Side-chain changes in a minibinder against a DUF1844 domain-containing protein

The target was a DUF1844 domain-containing protein from Actinomycetota.

Target sequence: MTDETSNGPANGFDDTQLDDTQLDDTQLDDTQLDEARAELDAARRRLAEVPVEVMVTNHVMGLYELAAIHLGAMPPDLRQAALAIDAVGCLVEGLGERLGPDAATLGEALQSIRLAFVQIKAAHAG

Starting binder sequence: NNYREIIIEIVIDVYPKLMPSLEDLIPAAADSGDDSKAEGLLEILREFKRRLHAVIKILKENSQ

Modelled complex:
């Protein structure tokens, strides 16, 4: 067993295997798994403290980003953009004021990208 | 490629309008001693900025 931590490179302490990382880089030892779990737990704790409407807004903007990317593709990917825009619409219109202080801004953003979709569809379809 | 310029203008208009609420909440959480909440909010603000940069970069690179 090779000490994979930075705190033990001087030790050849391995009575079962010379080097687990030598086998391939996709395998994780128990120390690496524990560190990954601790990092995930810390991230979950930080996100759990964020107000839910902020987290929902973040996810809405992720879908908005997908819509923008597909509308701006060459040629425009109208099918994929439409799905992303409709998903934003479901969340923004379905939740309304429950989205919190940014609800009005998200509604305006939805209107703008819907208009862009219609304009691009009309120009692309000929 | 007028479509890309239209999309870029929309994104540049929308994303900064969402940042002030986060920018107000972060110091409020830090001032109340809720450091974990402040860090989580800061992560979301950074995500908005990364999304803005990524979208603009993608749309501009695909035009070249």
């Amino acid at each position: 067993m090779t000490d994979e931590t930075s705190n033990g490179p001087a030790n050849g302490f391995d009575d079962t295997q010379l080097d687990d990382t030598q086998l391939d880089d996709t395998q994780l030892d128990d120390t690496q798994l524990d560190e990954a779990r601790a990092e995930l737990d810390a991230a979950r704790r930080r996100l759990a403290e964020v107000p839910v409407e902020v987290m929902v807004t973040n996810h809405v903007m992720g879908l908005y980003e997908l819509a923008a990317i597909h509308l701006g593709a060459m040629p425009p990917d109208l099918r994929q953009a439409a799905l992303a825009i409709d998903a934003v619409g479901c969340l923004v219109e379905g939740l309304g004021e429950r989205l919190g202080p940014d609800a009005a801004t998200l509604g305006e953003a939805l209107q703008s990208i819907r208009l862009a979709f219609v304009q691009i569809k009309a120009a692309h379809a000929g | 490629n007028n479509y890309r310029e239209i999309i870029i203008e929309i994104v540049i208009d929308v994303y900064p309008k969402l940042m002030p609420s986060l920018e107000d909440l972060i110091p409020a959480a830090a001032d109340s001693g809720d450091d974990s909440k402040a860090e989580g909010l800061l992560e979301i603000l950074r995500e908005f900025k990364r999304r803005l940069h990524a979208v603009i970069k993608i749309l501009k690179e695909n035009s070249q």

Nothing was measured experimentally; all structures and effects on binding are computational predictions.

The first round combined I10Y and R51Y, and predicted affinity decreased sharply. Binder I10, in the first helix, had rested against target Y64 and S112. Binder R51, in the second, had formed a salt bridge with target E65, hydrogen-bonded to N58 and touched M61. The variant could not be placed reliably on the target. Lost charge pairing or crowding by either ring could have been responsible, and the starting design remained the reference.

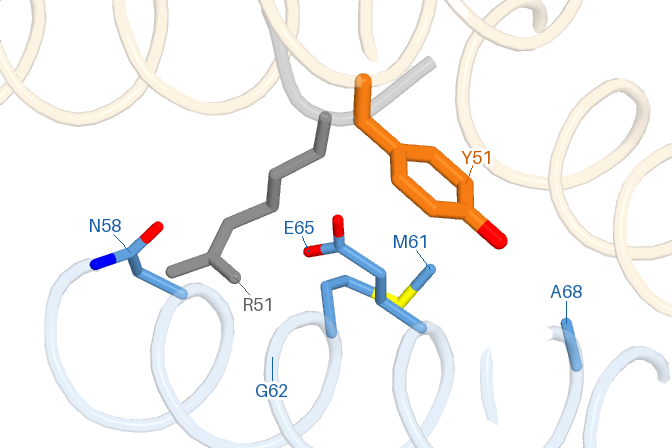
R51Y near target N58, M61 and E65, with the variant laid onto the earlier pose, the old side chain in gray, the new in orange and target residues in blue. Each close-up shows one of several predicted models, with close polar atoms joined by dashes; only those that persist from model to model count as bonds in the text.

K37D, in the second helix, was computed to be strongly unfavorable. The lysine had lain against target E49 and P51, whereas the aspartate variant had no dependable pose. A short acid in place of a long, positive side chain probably sacrificed that contact and brought a like charge toward E49.

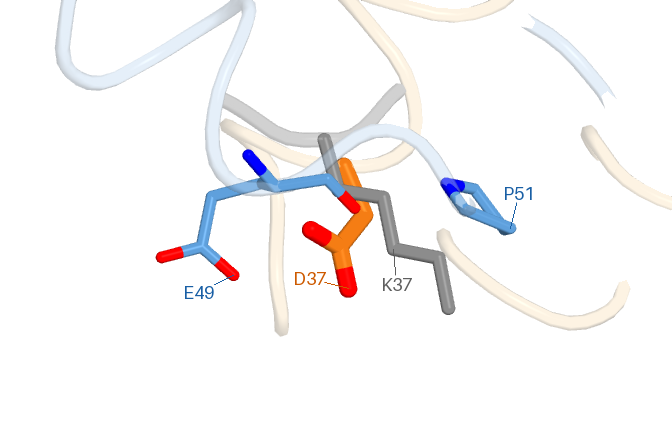
K37D with target E49 and P51.

With A54E, predicted affinity increased, and the variant became the reference. The alanine, in the second helix, had only grazed target E65, and the glutamate made no persistent contact with the target. Elsewhere, binder L22 gained contact with target V54, and binder F48 with target T57. The benefit may have been indirect, since the glutamate's own contacts did not explain it.

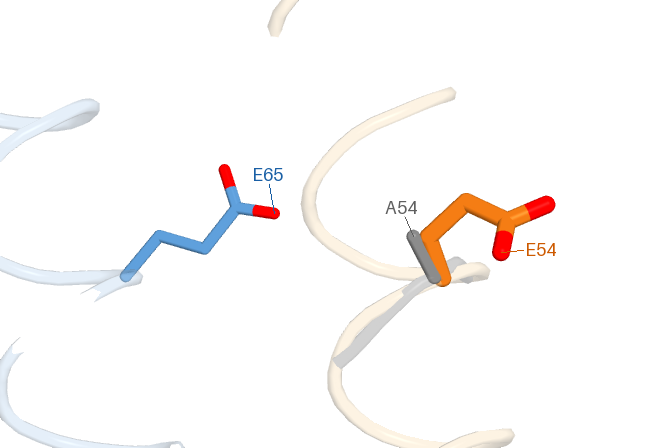
A54E with target E65.

The next round tested G40W, which was far inferior by the score. The glycine, in the second helix, had been in marginal contact with target R46, L47 and V50. With tryptophan there, no trustworthy pose emerged, suggesting that the helix approached the target too closely to accommodate a large ring.

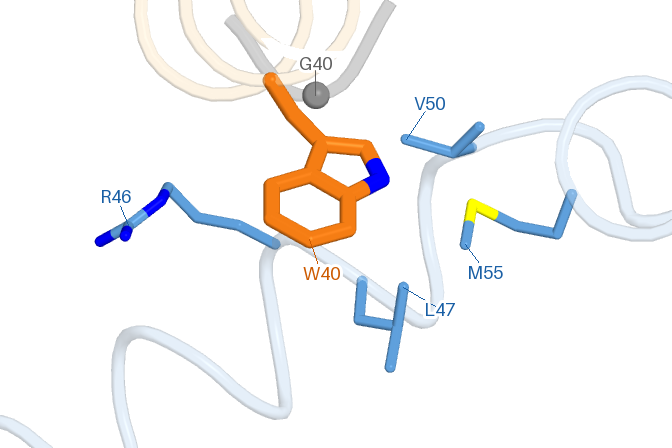
G40W with target R46, L47, V50 and M55.

E39M left predicted affinity essentially unchanged and was not kept. Both glutamate and methionine leaned against target R46 from the second helix. The contact apparently depended little on a negative charge at this binder position.

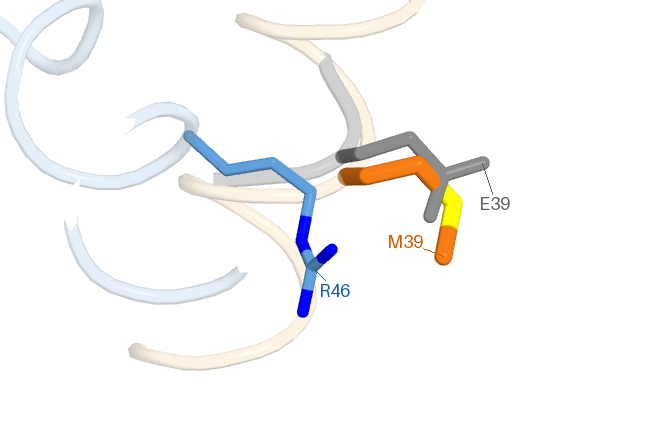
E39M with target R46.

A large decrease in predicted affinity followed L18M. The leucine, in the first helix, had nestled among target M61, D102, T105 and L106; methionine exchanged the M61 contact for one with T57. Binder Y15 shifted its hydrogen bond from the backbone of target M61 to E65, and binder L22 and I44 lost target V54, although binder V14 gained contacts. Branched leucine seemed to seat the binder better than flexible, unbranched methionine.

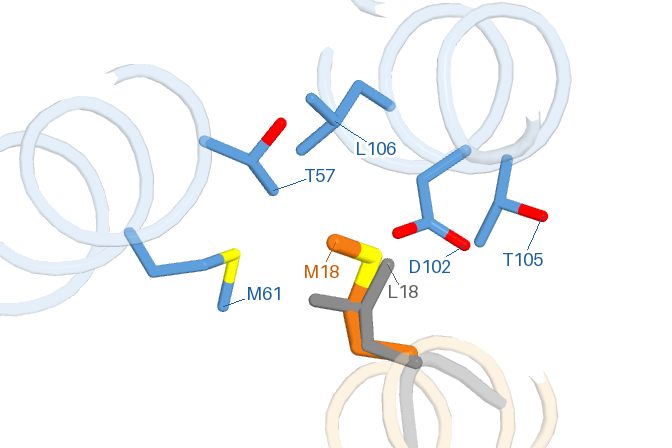
L18M with target T57, M61, D102, T105 and L106.

Y3D, near the start of the first helix, was computed to be favorable and was carried forward. The tyrosine had touched target G72, P76 and I120 and hydrogen-bonded to the backbone of A73. Aspartate retained only I120 among these but formed a hydrogen bond to target H124, while binder L41 lost contact with target V54. The new polar pairing may have outweighed the lost aromatic surface. An acid also generally suits the beginning of a helix.

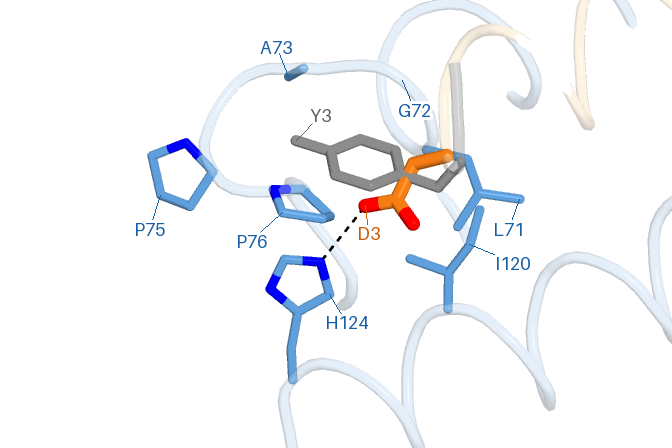
Y3D with target G72, A73, P76, I120 and H124.

I6L and S36D were then introduced together. The variant was superior by the score, and both changes entered the reference. In the first helix, isoleucine had only brushed target A116 and Q119, whereas leucine settled against A116 and I120. In the second, serine had skirted target R45, R46 and E49, whereas aspartate formed a salt bridge with R45 and lay against R46. Binder V14 also gained target Y64. Better nonpolar fit and charge complementarity were both plausible causes, but neither change was tested alone.

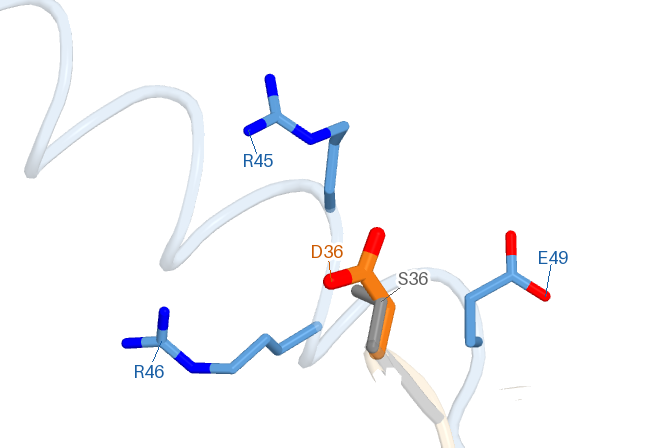
S36D with target R45, R46 and E49.

N62Q was computed to be about neutral and was not adopted. The asparagine, at the end of the second helix, had been in faint contact with target A73 and M74. The longer glutamine also approached G72, but its contacts remained just as tenuous.

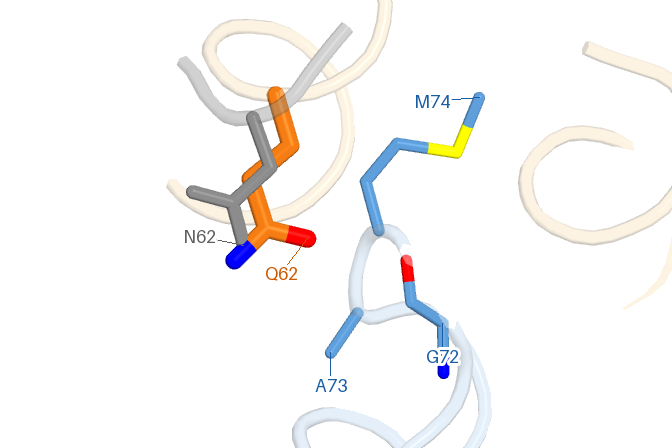
N62Q with target G72, A73 and M74.

For K37I, predicted affinity decreased greatly. Isoleucine preserved the lysine's contact with target E49 but lost P51. Since aspartate had also fared badly here, the simplest inference was that the site favored lysine's reach, its positive charge near E49, or both.

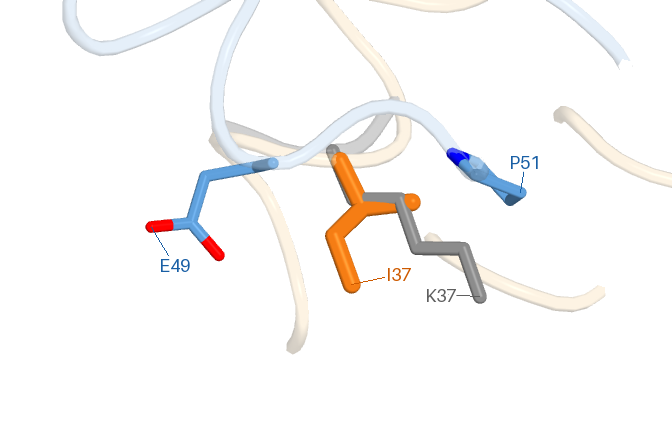
K37I with target E49 and P51.

L41Y, in the second helix, was inferior by the score. In the current reference, the leucine touched target V54. Tyrosine kept that contact and extended to V50 and P51, and binder I44 gained target L47, but binder V14 lost target Y64. The larger ring may have improved local coverage at the expense of fit along the other helix.

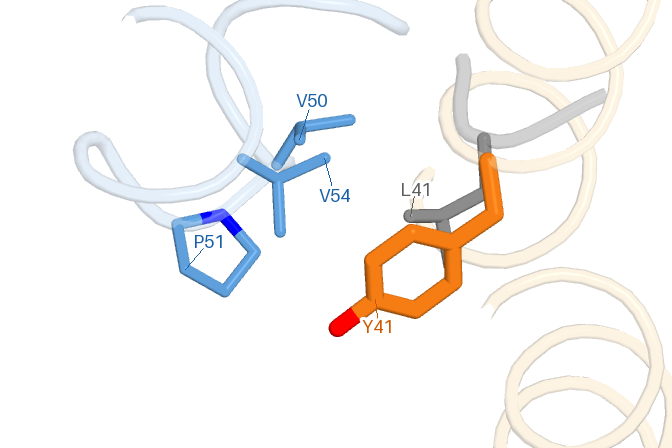
L41Y with target V50, P51 and V54.

The following round, G40M, was computed to be highly unfavorable. Methionine pressed against target R46 and V50, which glycine had scarcely reached, and binder I44 gained V50 as well. However, binder V14, E39 and I44 lost target Y64, R46 and N58, respectively. As with tryptophan, added bulk probably disturbed the close approach that glycine allowed.

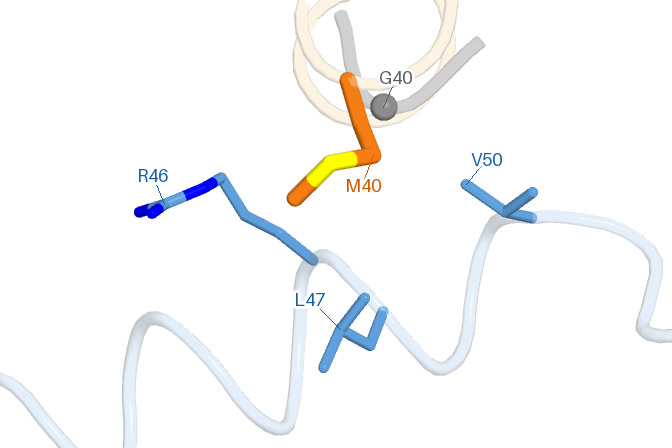
G40M with target R46, L47 and V50.

Predicted affinity decreased with E47S, in the second helix. Glutamate and serine each made only glancing contact with target N58, so the contacts offered no explanation. Serine's lower helix propensity was one possible cause.

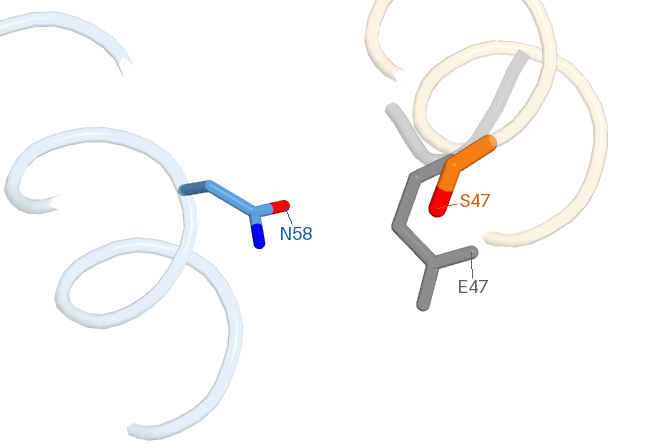
E47S with target N58.

Y15F, in the first helix, was on a par with the reference by the score, and tyrosine was retained. Phenylalanine preserved the contact with target M61 but lost the tyrosine's hydrogen bonding to M61 and E65, which involved the target backbone. The ring therefore appeared to matter more than the hydroxyl.

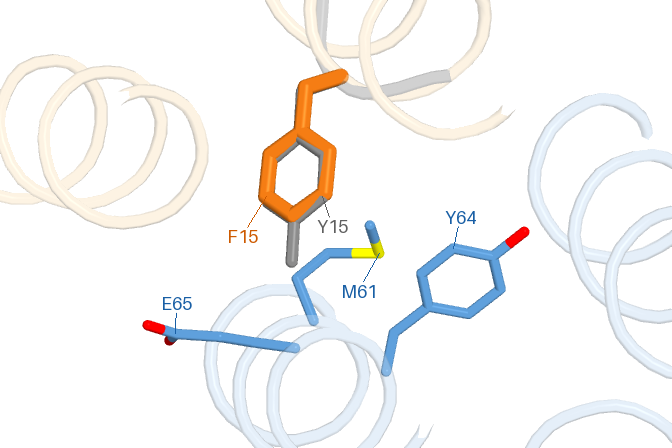
Y15F with target M61, Y64 and E65.

L41M brought a steep decrease in predicted affinity. Methionine reached target V50 and P51 but gave up leucine's contact with V54. Binder Y15 lost its hydrogen bond to the backbone of target M61, and binder R51 lost contact with target M61 and G62 while gaining a hydrogen bond to the N58 backbone. Like tyrosine, methionine reached further and was accompanied by losses elsewhere, suggesting that compact leucine better preserved the overall fit.

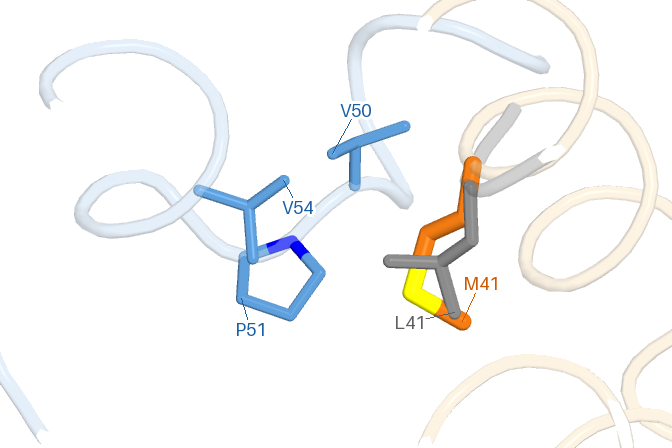
L41M with target V50, P51 and V54.

The pair I10L and I44Q was computed to be unfavorable. Binder L10 kept target S112 but traded Y64 for I113. In the second helix, binder I44 had lain against target V54, M55 and N58; glutamine kept the first two, added V50 and hydrogen-bonded to N58. Binder Y15 shifted from the backbone of target M61 toward E65, and binder R51 again lost target M61 and G62. Placing an amide against a largely nonpolar patch may have been costly, but its effect could not be separated from that of I10L.

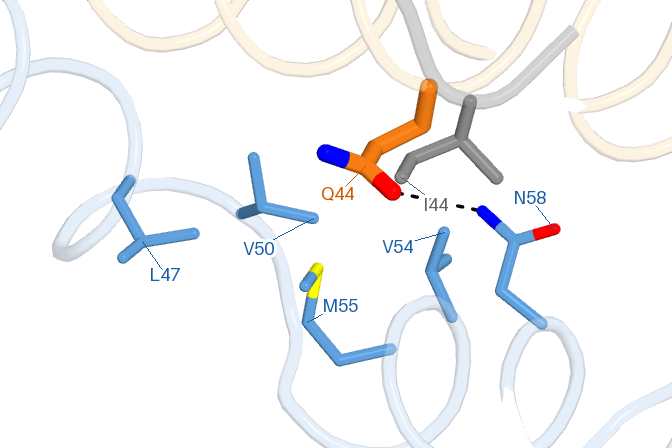
I44Q with target L47, V50, V54, M55 and N58.

E43Y made no appreciable difference to predicted affinity and was set aside. The glutamate, in the second helix, had formed a salt bridge with target R46, while tyrosine rested against target L47 instead. Nonpolar contact may have roughly compensated for the lost charge pair.

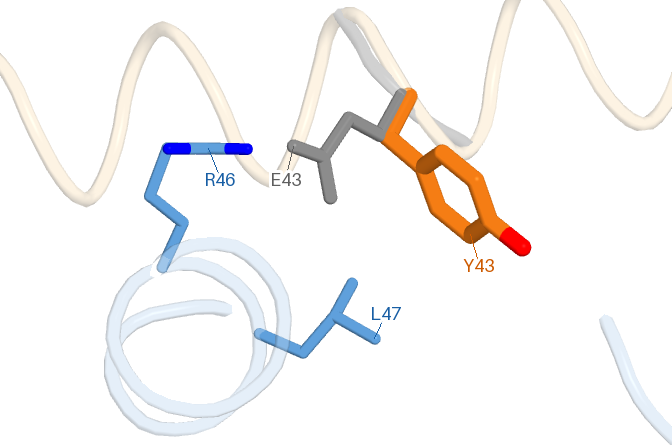
E43Y with target R46 and L47.

E39R and L59Q, both in the second helix, together proved far inferior by the score. Arginine still touched target R46, now placing like charges together. Leucine had covered target G72, whereas glutamine found no stable partner. Binder L6, V14 and V55 also lost target I120, Y64 and E65, respectively. Methionine had been tolerated at binder position 39, so loss of the acid alone was an unlikely cause; repulsion, loss of the leucine contact, or both could have contributed.

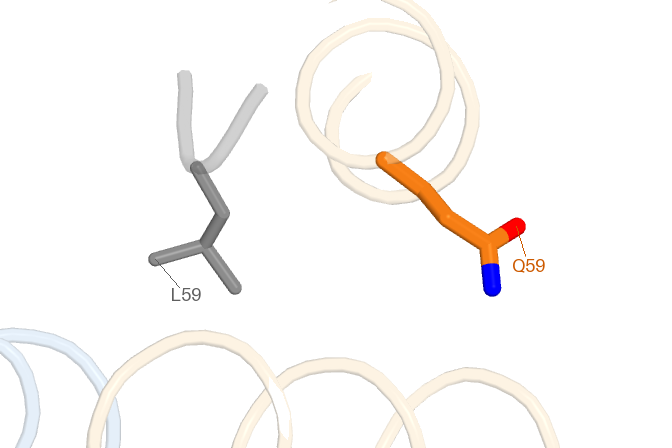
L59Q, with the old binder laid onto the new pose and no target residue close enough to be drawn.

The best design overall carried Y3D, I6L, S36D and A54E. It was far superior to the starting binder by the score, and its interface was predicted with confidence.

Final binder sequence: NNDRELIIEIVIDVYPKLMPSLEDLIPAAADSGDDDKAEGLLEILREFKRRLHEVIKILKENSQ

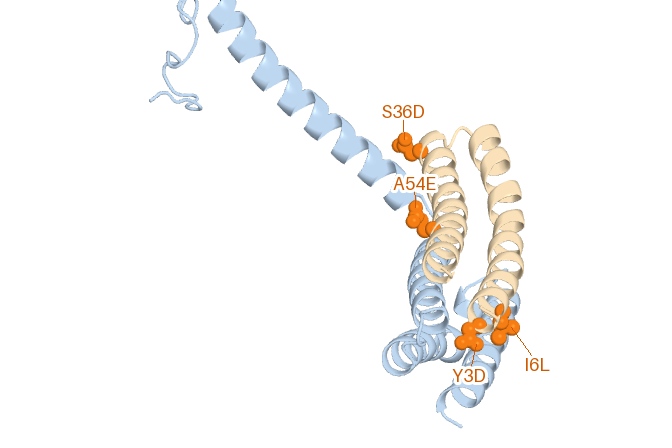
The whole final complex, with the target in pale blue, the binder in pale orange and side chains that differ from the start as orange spheres.

The predictions favored branched nonpolar side chains along both binder helices. In the first, binder L6 and I7 shared target I120, I10 and V14 flanked target Y64, and L18 sat among target M61, D102, T105 and L106. In the second, binder L41 and I44 met target V54, and L59 covered target G72. Binder F48 and Y15 supplied aromatic contact with target M61, with phenylalanine serving about equally at position 15. Of the leucines, those at 18 and 41 had the most direct support, because single replacements lowered predicted affinity.

Around this core, the favored design placed binder D3 by target H124, lysine at 37 by target E49 and P51, D36 by target R45, and R51 by target E65 and N58, although the last two positions were changed only in pairs. Glutamate was preferred at binder positions 47 and 54 for reasons the contacts did not reveal, while 39, 43 and 62 each tolerated an alternative. The computed results argued against bulk in place of binder G40, shorter side chains without a positive charge at 37, methionine at 18 or 41, and tyrosine at 41. Added local contact tended not to help when the fit elsewhere was disturbed.